Shaping a minibinder for peptide deformylase

The site on bacterial peptide deformylase poses a mixed chemical problem. Greasy side chains lie among charged ones and stretches of exposed backbone, so a binder must cover nonpolar surface while compensating any polar group it takes away from water. The binder here is a 63-residue miniprotein.

Target sequence: MAKLVPENNPVLHIIADEITSEEFTNGTVKKIISDLRQAIKTYKVDGFTAVAIAAPQIGVGKRIFMIEDQSDEADRLPTIIAINPRFLKMSKKTHLVGEGCLSIPDRYGLVRRSTNVTIEATDENGKTFTRGAGGLLAQIMQHEYDHLDGILFTDRAEKVWIKKDGENIEITEDNNI

Starting binder sequence: MLKEIKKRLKKKYPSIDPKDVEIGVGSHEAFIPVPDAPITDEEMEKLVPAFFDVVAEVRKENQ

Predicted structure:
């Protein structure tokens, strides 16, 4: 049963290892994807479900992230399993967006992200694919990719708040301790 | 859940059409301007805390 690691777990702060050719055939990839999918399905916080996760968030230092929106919503995100991903293109145009993270449940922030990206990755069957994205999908890809480099959204954010007892408390350099 | 969040956000920010802002819920809640949307960085700075206020309200009601 896969569990989210606490924010201070070292695996969230390192550069994750690439999946090797052997790992596609020896059951390693299948196990990791099964654990990520289970983590998405079981992490409900007050009726909200996760839509994406990166392997480091469950303590696995491998370059895999998953997007799997399990809602019944009409604008549901596509399912994407990205192994050994890289960005072929990141737009120069950026925008300020709001982010939160499963690993930091009480914090959210304003983060600057590229408006459009193109990702190249390997799927769970070992096939290479490319995918262009904008909007929310592009944001999620950049957020999840950062986890593979040991980067949390709070490392990039221009502003961070803690939501506590109905109040938004801005975190600054002076009160971050 | 998304529909209720968009409804309340529209009430709180009537000048911004919720369909012009894509929303993820859960740990990846985000406001993302649609291309060519009139949402400025300054508006996002105000909108994001309001969005997370709405999320917190809905979460509390589902406990």
């Amino acid at each position: 049963m896969a569990k989210l690691v606490p924010e201070n777990n070292p695996v969230l702060h390192i550069i994750a290892d690439e999946i090797t050719s052997e790992e596609f055939t020896n059951g390693t990839v299948k196990k990791i994807i099964s654990d990520l999918r289970q983590a998405i399905k079981t992490y409900k916080v007050d009726g909200f479900t996760a839509v994406a996760i990166a392997a480091p968030q469950i303590g696995v230092g491998k370059r895999i992230f998953m997007i799997e929106d399990q809602s019944d919503e009409a604008d549901r995100l596509p399912t994407i399993i990205a192994i050994n991903p890289r960005f072929l293109k990141m737009s120069k145009k950026t925008h300020l967006v709001g982010e939160g993270c499963l690993s930091i449940p009480d914090r959210y922030g304003l983060v600057r992200r590229s408006t459009n990206v193109t990702i190249e990755a390997t799927d769970e069957n070992g096939k290479t694919f490319t995918r262009g994205a904008g909007g929310l999908l592009a944001q999620i890809m950049q957020h999840e990719y950062d986890h593979l480099d040991g980067i949390l959204f709070t490392d990039r954010a221009e502003k961070v708040w803690i939501k506590k007892d109905g109040e938004n408390i801005e975190i600054t350099e002076d009160n971050n301790i | 859940m998304l529909k209720e969040i968009k409804k309340r956000l529209k009430k709180k920010y009537p000048s911004i059409d919720p369909k012009d802002v894509e929303i993820g819920v859960g740990s990846h809640e985000a406001f993302i301007p649609v291309p060519d949307a009139p949402i400025t960085d300054e508006e996002m700075e105000k909108l994001v805390p309001a969005f997370f206020d709405v999320v917190a309200e809905v979460r509390k009601e589902n406990q």

All structures and binding effects below are computed rather than measured. Each variant is made from, and compared with, the best design so far, called the reference. Mutations are always in the binder.

Binder Met1, in a terminal loop, rests against target Gly47 and Phe48. Which label fits the prediction for Met1Gln: beneficial, detrimental, or neutral?

Result: Neutral. Glutamine keeps the Gly47 contact and loses Phe48, suggesting that methionine's contact with this ring is dispensable. The starting design remains the reference.

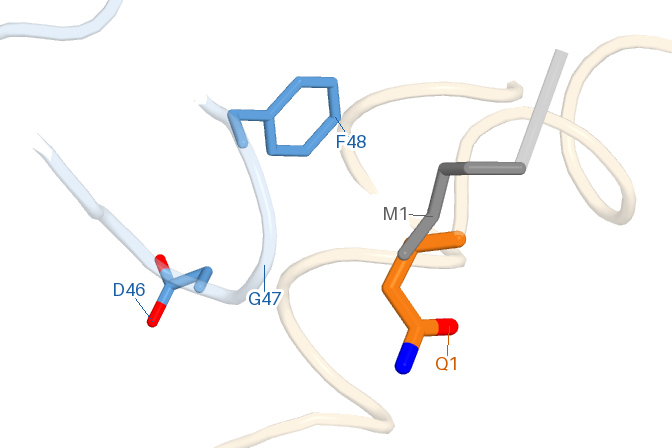
Met1Gln near target Asp46, Gly47 and Phe48, with the old side chain gray, the new one orange and target residues blue. In every panel, a dashed line is a polar contact in that particular model; the text counts only contacts that most of the models share.

Binder Glu45, in the second helix, touches target Leu110 and forms a salt bridge with target Lys159. Is Glu45Leu predicted to be harmful or helpful?

Result: Neither, apparently. Leucine touches both residues, and its nonpolar contact may offset the lost charge pair. The mutation is not kept.

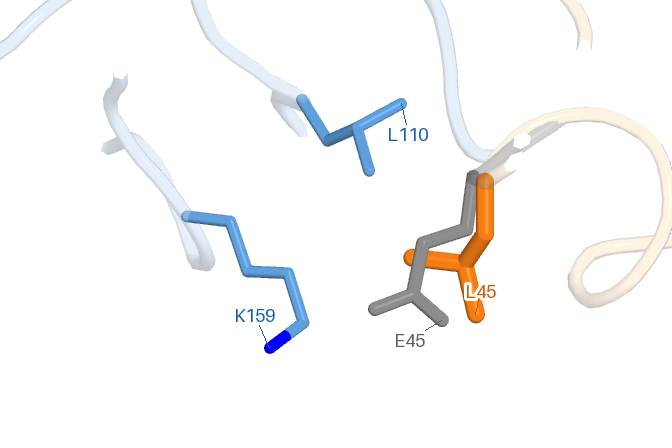
Glu45Leu beside target Leu110 and Lys159.

Binder Gly26, in the first strand, grazes target Phe48 and Thr49, while binder Ala30, in the second, grazes target Gly98. Would you expect Gly26Glu/Ala30Met to loosen the binder's hold?

Result: No, the predicted hold is about the same, and the reference stays. In a shifted pose, Glu26 meets target Phe48 and pairs with Arg76, while Met30 touches target Leu102 and makes a backbone hydrogen bond with Gly100. Losses elsewhere, including a salt bridge to target Lys163, may cancel these gains.

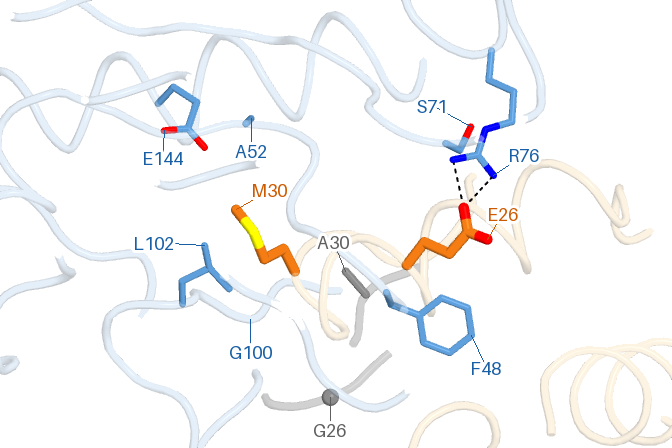
Gly26Glu/Ala30Met near target Phe48, Arg76, Gly100 and Leu102, with the old binder laid onto the new pose.

In the second helix, binder Phe52 leans on target Tyr108, and binder Arg59 forms a salt bridge with target Asp46. Does the Phe52Met/Arg59Lys variant gain or lose predicted affinity?

Result: Neither, so it is set aside. Met52 reaches target Tyr108, Trp161 and nearby residues, while Lys59 turns to target Asp106 and the Leu102 backbone. Binder Val48 loses some packing, so contacts seem to be redistributed without net benefit.

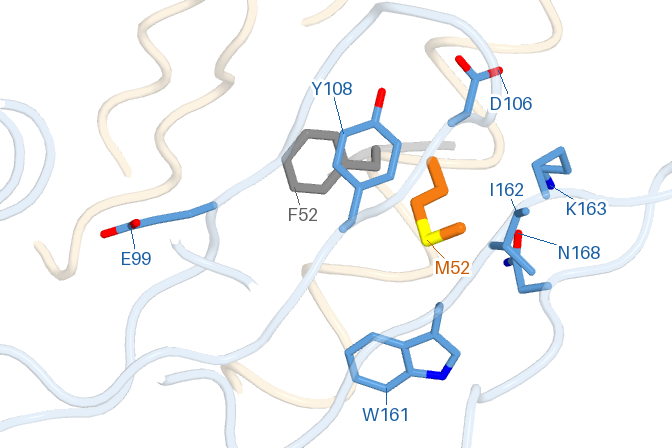
Phe52Met among target Tyr108, Trp161, Ile162, Lys163 and Asn168.

Along the same helix, binder Met44 covers target Leu96 and Val97, and binder Val48 sits against target Gly98, Tyr108 and Leu110. Is Met44Arg/Val48Ala predicted to be beneficial, detrimental, or neutral?

Result: Detrimental, and the pair is dropped. The variant cannot be placed reliably on the target. Adding charge and removing bulk on a greasy face plausibly spoils the fit, but neither mutation can be blamed alone.

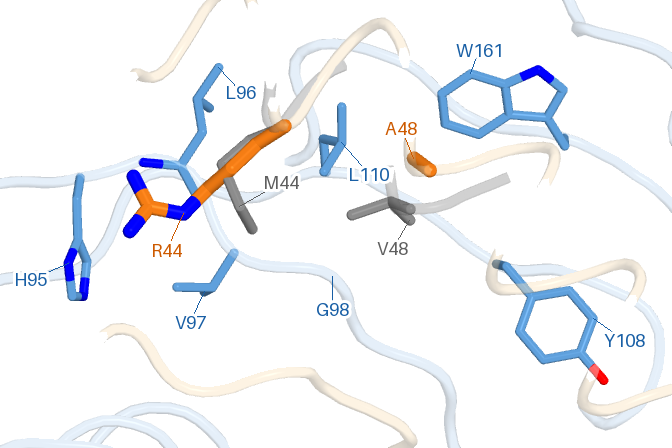
Met44Arg/Val48Ala with target Leu96, Val97, Gly98, Tyr108 and Leu110.

Binder Val48 meets target Gly98, Tyr108 and Leu110 with a compact, branched side chain. Is Val48Trp harmful or helpful in the prediction?

Result: Harmful, apparently, so valine stays. Tryptophan keeps those neighbors and adds target Glu99, Trp161 and a hydrogen bond to the Gly109 backbone. However, binder Asp53 and Ala56 lose their contacts with target Lys163, which hints that the large ring unseats the helix farther along.

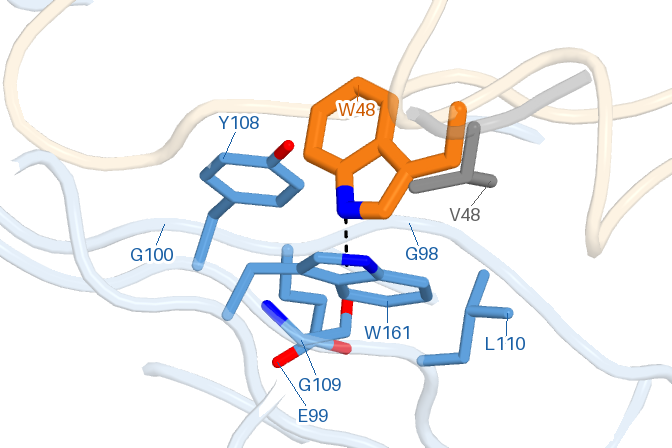
Val48Trp among target Gly98, Tyr108, Gly109, Leu110 and Trp161.

Binder Leu2, in the first helix, has no lasting target contact, and the binder's terminal Gln63 touches target Asp46. Would you expect Leu2Val/Gln63Phe to loosen the hold?

Result: No, the modelled hold is essentially unchanged. Val2 also lacks a steady partner, and Phe63 only brushes target Asp46 and Gly47. These ends seem to contribute little here, and neither mutation is kept.

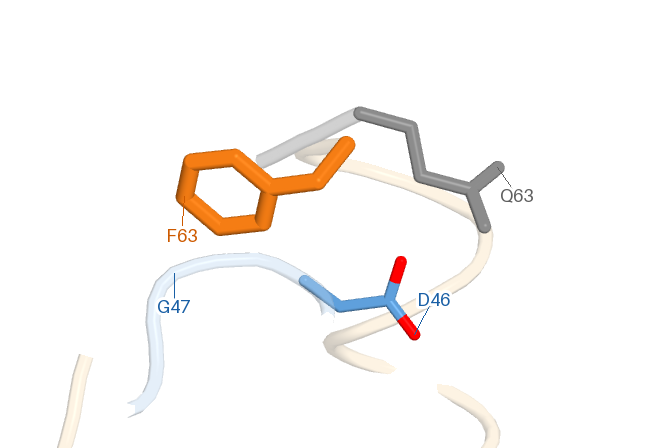
Gln63Phe beside target Asp46 and Gly47.

Binder Arg59 lies against target Asp46 and pairs with its charge. Does the variant with Arg59Lys alone gain or lose affinity?

Result: Neither; predicted affinity is about the same. Lysine preserves the salt bridge, so either positive side chain seems adequate, although some contacts elsewhere lapse. The reference keeps arginine.

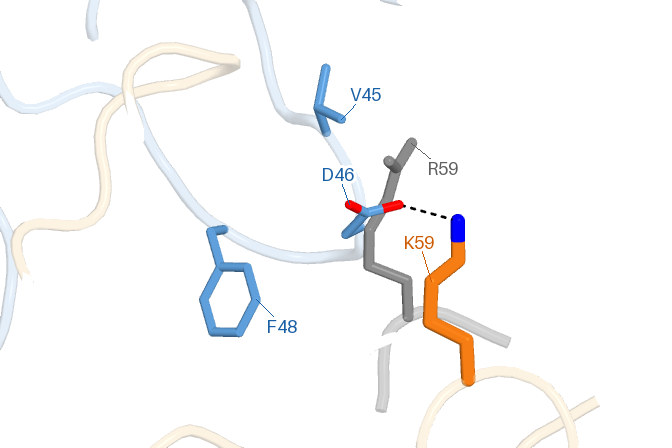
Arg59Lys near target Val45, Asp46 and Phe48.

Toward opposite ends of the second helix, binder Glu45 and Arg59 form salt bridges with target Lys159 and Asp46, respectively. Which label would you choose for Glu45Trp/Arg59Tyr: beneficial, detrimental, or neutral?

Result: Strongly detrimental in the prediction, and the pair is discarded. No trustworthy bound arrangement emerges. Replacing both charges with bulky rings may remove attraction or cause crowding, but the effects of the two mutations cannot be separated.

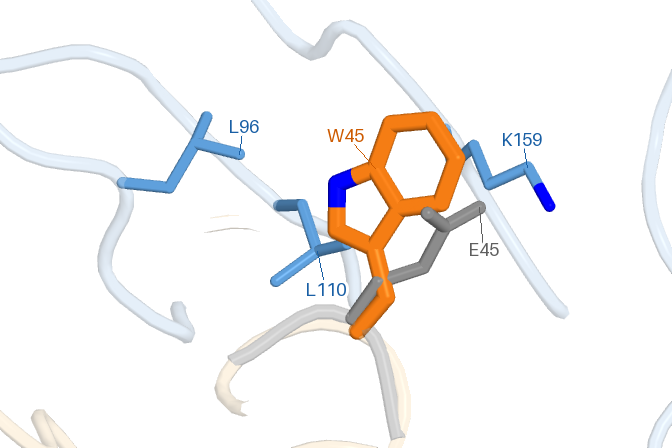
Glu45Trp with target Leu96, Leu110 and Lys159.

In the strands, binder Gly26 only skims target Phe48 and Thr49, and binder Glu29 hardly reaches target Gly100. Is Gly26Thr/Glu29Gly predicted to be harmful or helpful?

Result: Helpful, apparently, and this variant becomes the reference. The pose shifts, with Thr26 settling against target Val51 and Ile140 and Gly29 making no steady contact. Threonine may supply useful packing while glycine eases the neighboring turn, though the credit belongs to the pair.

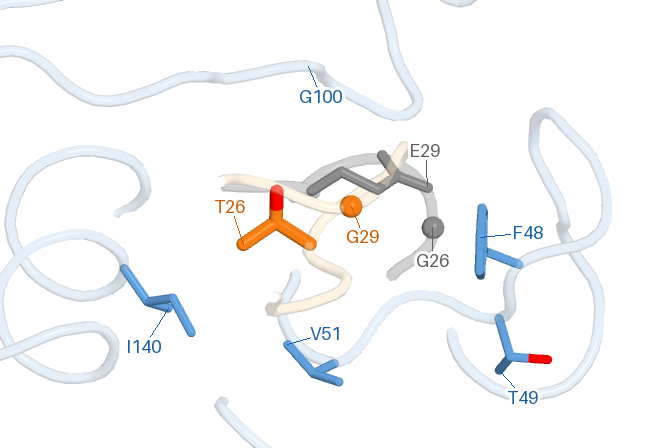
Gly26Thr/Glu29Gly near target Phe48, Val51, Gly100 and Ile140.

Binder Asp41, early in the second helix, touches target Leu96, hydrogen-bonds to its backbone and pairs with target Arg112. Would you expect Asp41Glu to loosen the hold?

Result: Yes, the predicted hold loosens, so aspartate stays. Glutamate retains the packing and salt bridge but loses the hydrogen bond. Its extra methylene probably places the same charge in a less suitable position.

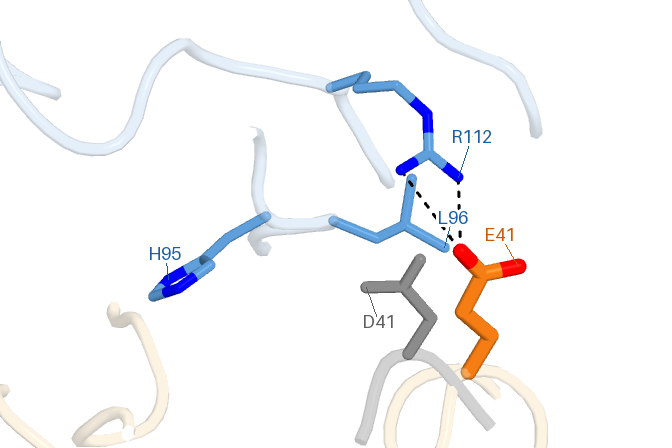
Asp41Glu beside target His95, Leu96 and Arg112.

Binder Ala30, in the second strand, now makes only glancing contact with target Gly98 and Gln139. Does the Ala30Leu variant gain or lose affinity?

Result: Neither; computed affinity hardly moves, and alanine stays. Leucine merely brushes target Phe48 and the stretch from Gly98 to Gly100, apparently finding no pocket for its added bulk.

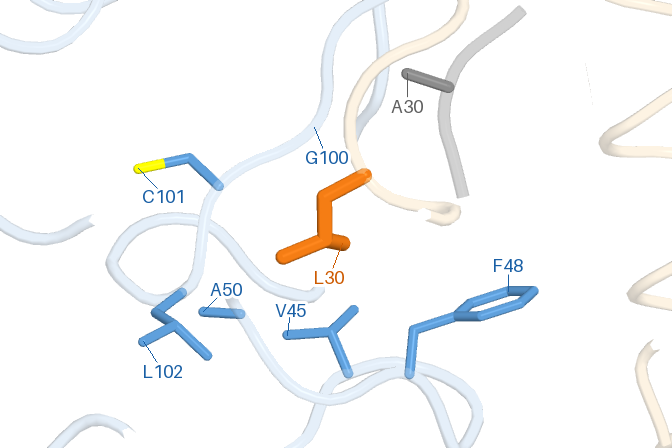
Ala30Leu near target Phe48, Gly100 and Leu102, with the old binder laid onto the new pose.

Binder Pro33, also in the second strand, rests on target His95. Is the predicted effect of Pro33Leu beneficial, detrimental, or neutral?

Result: Beneficial, and Leu33 joins the reference. Its backbone hydrogen-bonds with that of target Gly98. The pose shifts, and binder Ser27 gains a backbone bond with target Ala52 and contact with target Leu4. Proline lacks an amide hydrogen and constrains the chain, so the gain may owe more to freeing the strand to pair than to leucine's side chain.

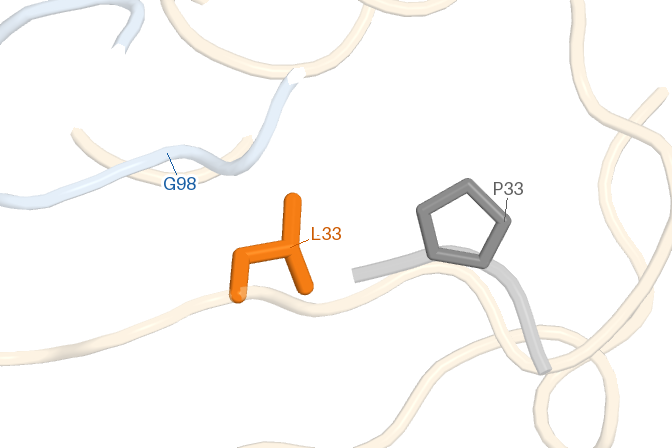
Pro33Leu beside target Gly98, with the old binder laid onto the new pose.

Binder Gly29, at the start of that strand, now uses its backbone to hydrogen-bond with target Tyr43 and the target Leu102 backbone. Is Gly29Pro harmful or helpful?

Result: Very harmful, according to the prediction, so glycine stays. Both bonds vanish, the pose shifts, and Pro29 only skims target Glu99, Gly100, Cys101 and His143. Proline's rigid ring and missing amide hydrogen probably make it a poor fit for a position that works through its backbone.

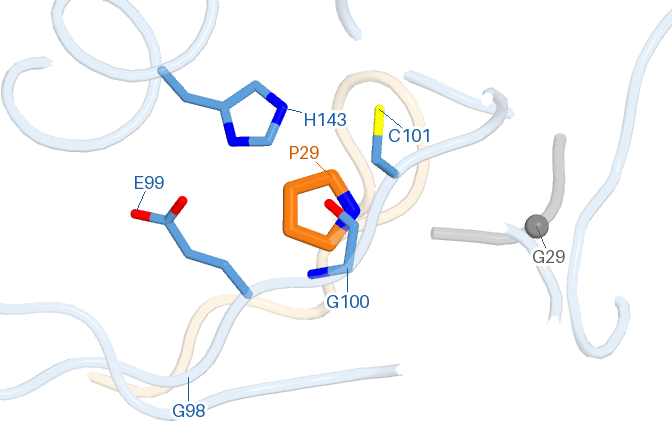
Gly29Pro near target Glu99, Gly100, Cys101 and His143, with the old binder laid onto the new pose.

Binder Ile32, midway along the second strand, contacts target Glu99, Ile140 and His143. Would you expect Ile32His to loosen the hold?

Result: No, it is predicted to tighten it, and His32 is carried forward. Histidine lies against target His143 and Gln139 and hydrogen-bonds to the latter. A ring that can both pack and bond likely suits this partly polar spot better than plain hydrocarbon.

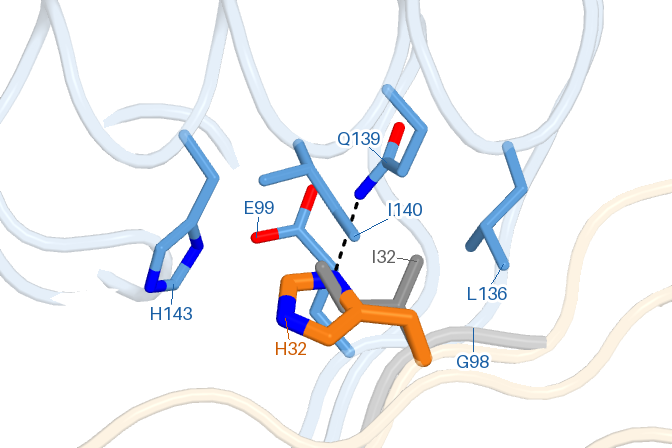
Ile32His among target Glu99, Gln139, Ile140 and His143.

Binder Ala30 now grazes target Gly100, Cys101 and His143, while binder Pro49, in the second helix, nestles against target Tyr108 and Trp161. Does the Ala30Ser/Pro49Glu variant gain or lose affinity?

Result: It loses predicted affinity and is dropped. Ser30 has the same faint contacts as alanine, whereas Glu49 leaves Trp161 and scarcely reaches Tyr108. Lost packing against these rings is a plausible cause, although neither mutation is tested alone.

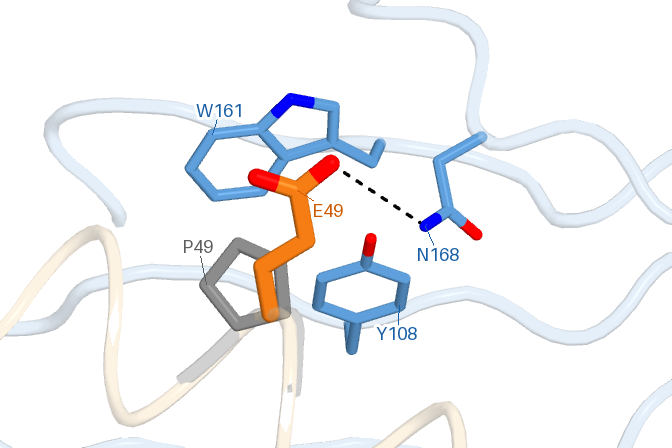
Pro49Glu near target Tyr108, Trp161 and Asn168.

Binder Arg59 now touches target Asp46, Phe48 and Leu102, with a salt bridge to Asp46 and a hydrogen bond to the Leu102 backbone. In this setting, is Arg59Lys beneficial, detrimental, or neutral?

Result: Neutral in the prediction. Lysine reproduces all these contacts, again suggesting that a long, positive side chain suffices. The reference is unchanged.

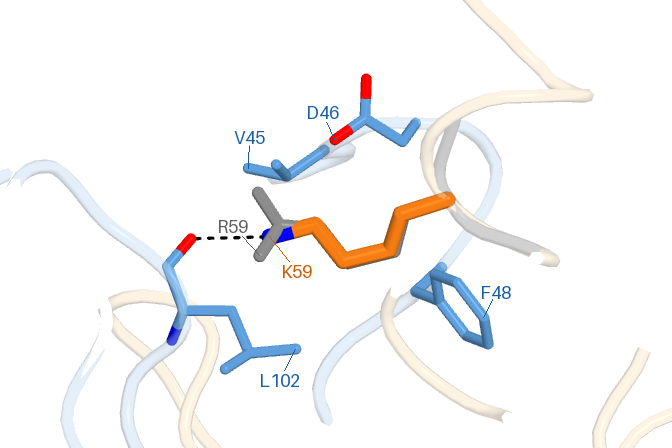
Arg59Lys beside target Asp46, Phe48 and Leu102.

Binder His28, in the loop between the strands, touches target Leu4 and Gln57 and hydrogen-bonds to Gln57 and the target Val5 backbone. Is His28Lys predicted to be harmful or helpful?

Result: Neither, apparently, so histidine stays. Lysine keeps the Leu4 and Val5 interactions but gives up Gln57. That contact may be dispensable, or offset by a new bond from binder Asn62 to the target Asp46 backbone.

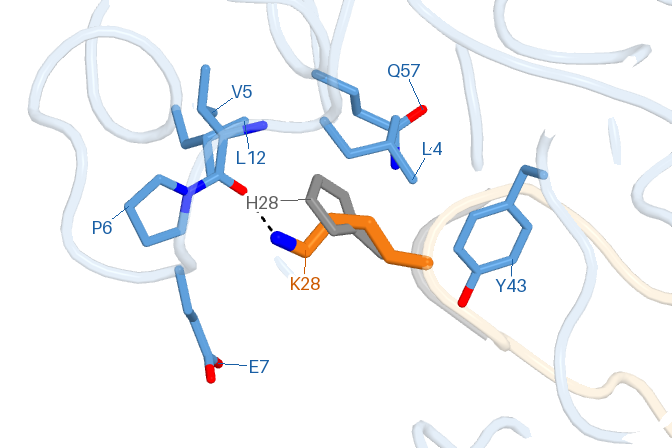
His28Lys near target Leu4, Val5 and Gln57.

Binder Val48 still faces target Gly98, Tyr108 and Leu110 from the second helix. Would you expect Val48Pro to loosen the hold?

Result: Yes, the predicted hold loosens greatly, and the mutation is rejected. Pro48 trades target Gly98 for Trp161, the pose shifts, and binder Thr26 and Ser27 lose contact with target Ala52 and Leu4, respectively. Another proline beside binder Pro49 probably distorts the helix, with effects reaching the strands.

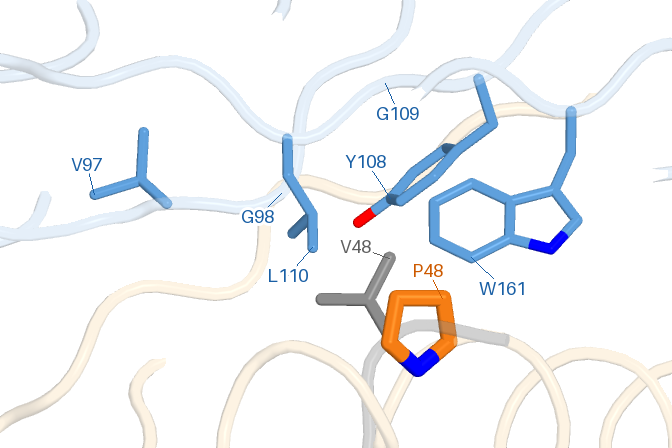
Val48Pro among target Gly98, Tyr108, Leu110 and Trp161.

The best design overall carries Gly26Thr/Glu29Gly/Ile32His/Pro33Leu. It is predicted to bind far better than the starting design, and its interface is modelled with confidence.

Final binder sequence: MLKEIKKRLKKKYPSIDPKDVEIGVTSHGAFHLVPDAPITDEEMEKLVPAFFDVVAEVRKENQ

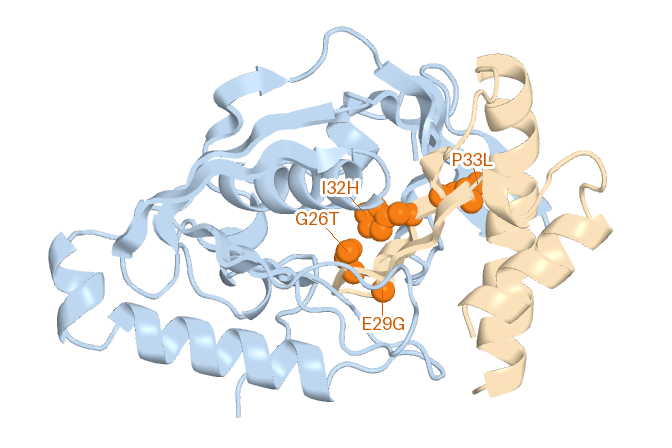
The final complex, with the target pale blue, the binder pale orange and side chains that differ from the start as orange spheres.

What does this target want from a binder? The predictions favor strands that pair with its exposed backbone: binder Val25, Ser27, Phe31 and Leu33 bond with target Val51, Ala52, Gly100 and Gly98, respectively. On these strands they favor Thr26 together with a flexible Gly29, and a hydrogen-bonding ring at position 32 facing target Gln139 and His143. Proline is disfavored at binder positions 29 and 33, and extra bulk at 30 shows no benefit.

Along the binder's second helix, the predictions favor keeping a nonpolar face of Met44, Val48, Pro49 and Phe52, flanked by charges. Binder position 41 prefers the short acid aspartate opposite target Arg112, position 59 accepts arginine or lysine opposite target Asp46, and position 45 tolerates leucine as well as glutamate. The changes to avoid are tryptophan or proline at 48 and, on the less direct evidence of paired mutations, charges on the nonpolar face or aromatic rings at both 45 and 59.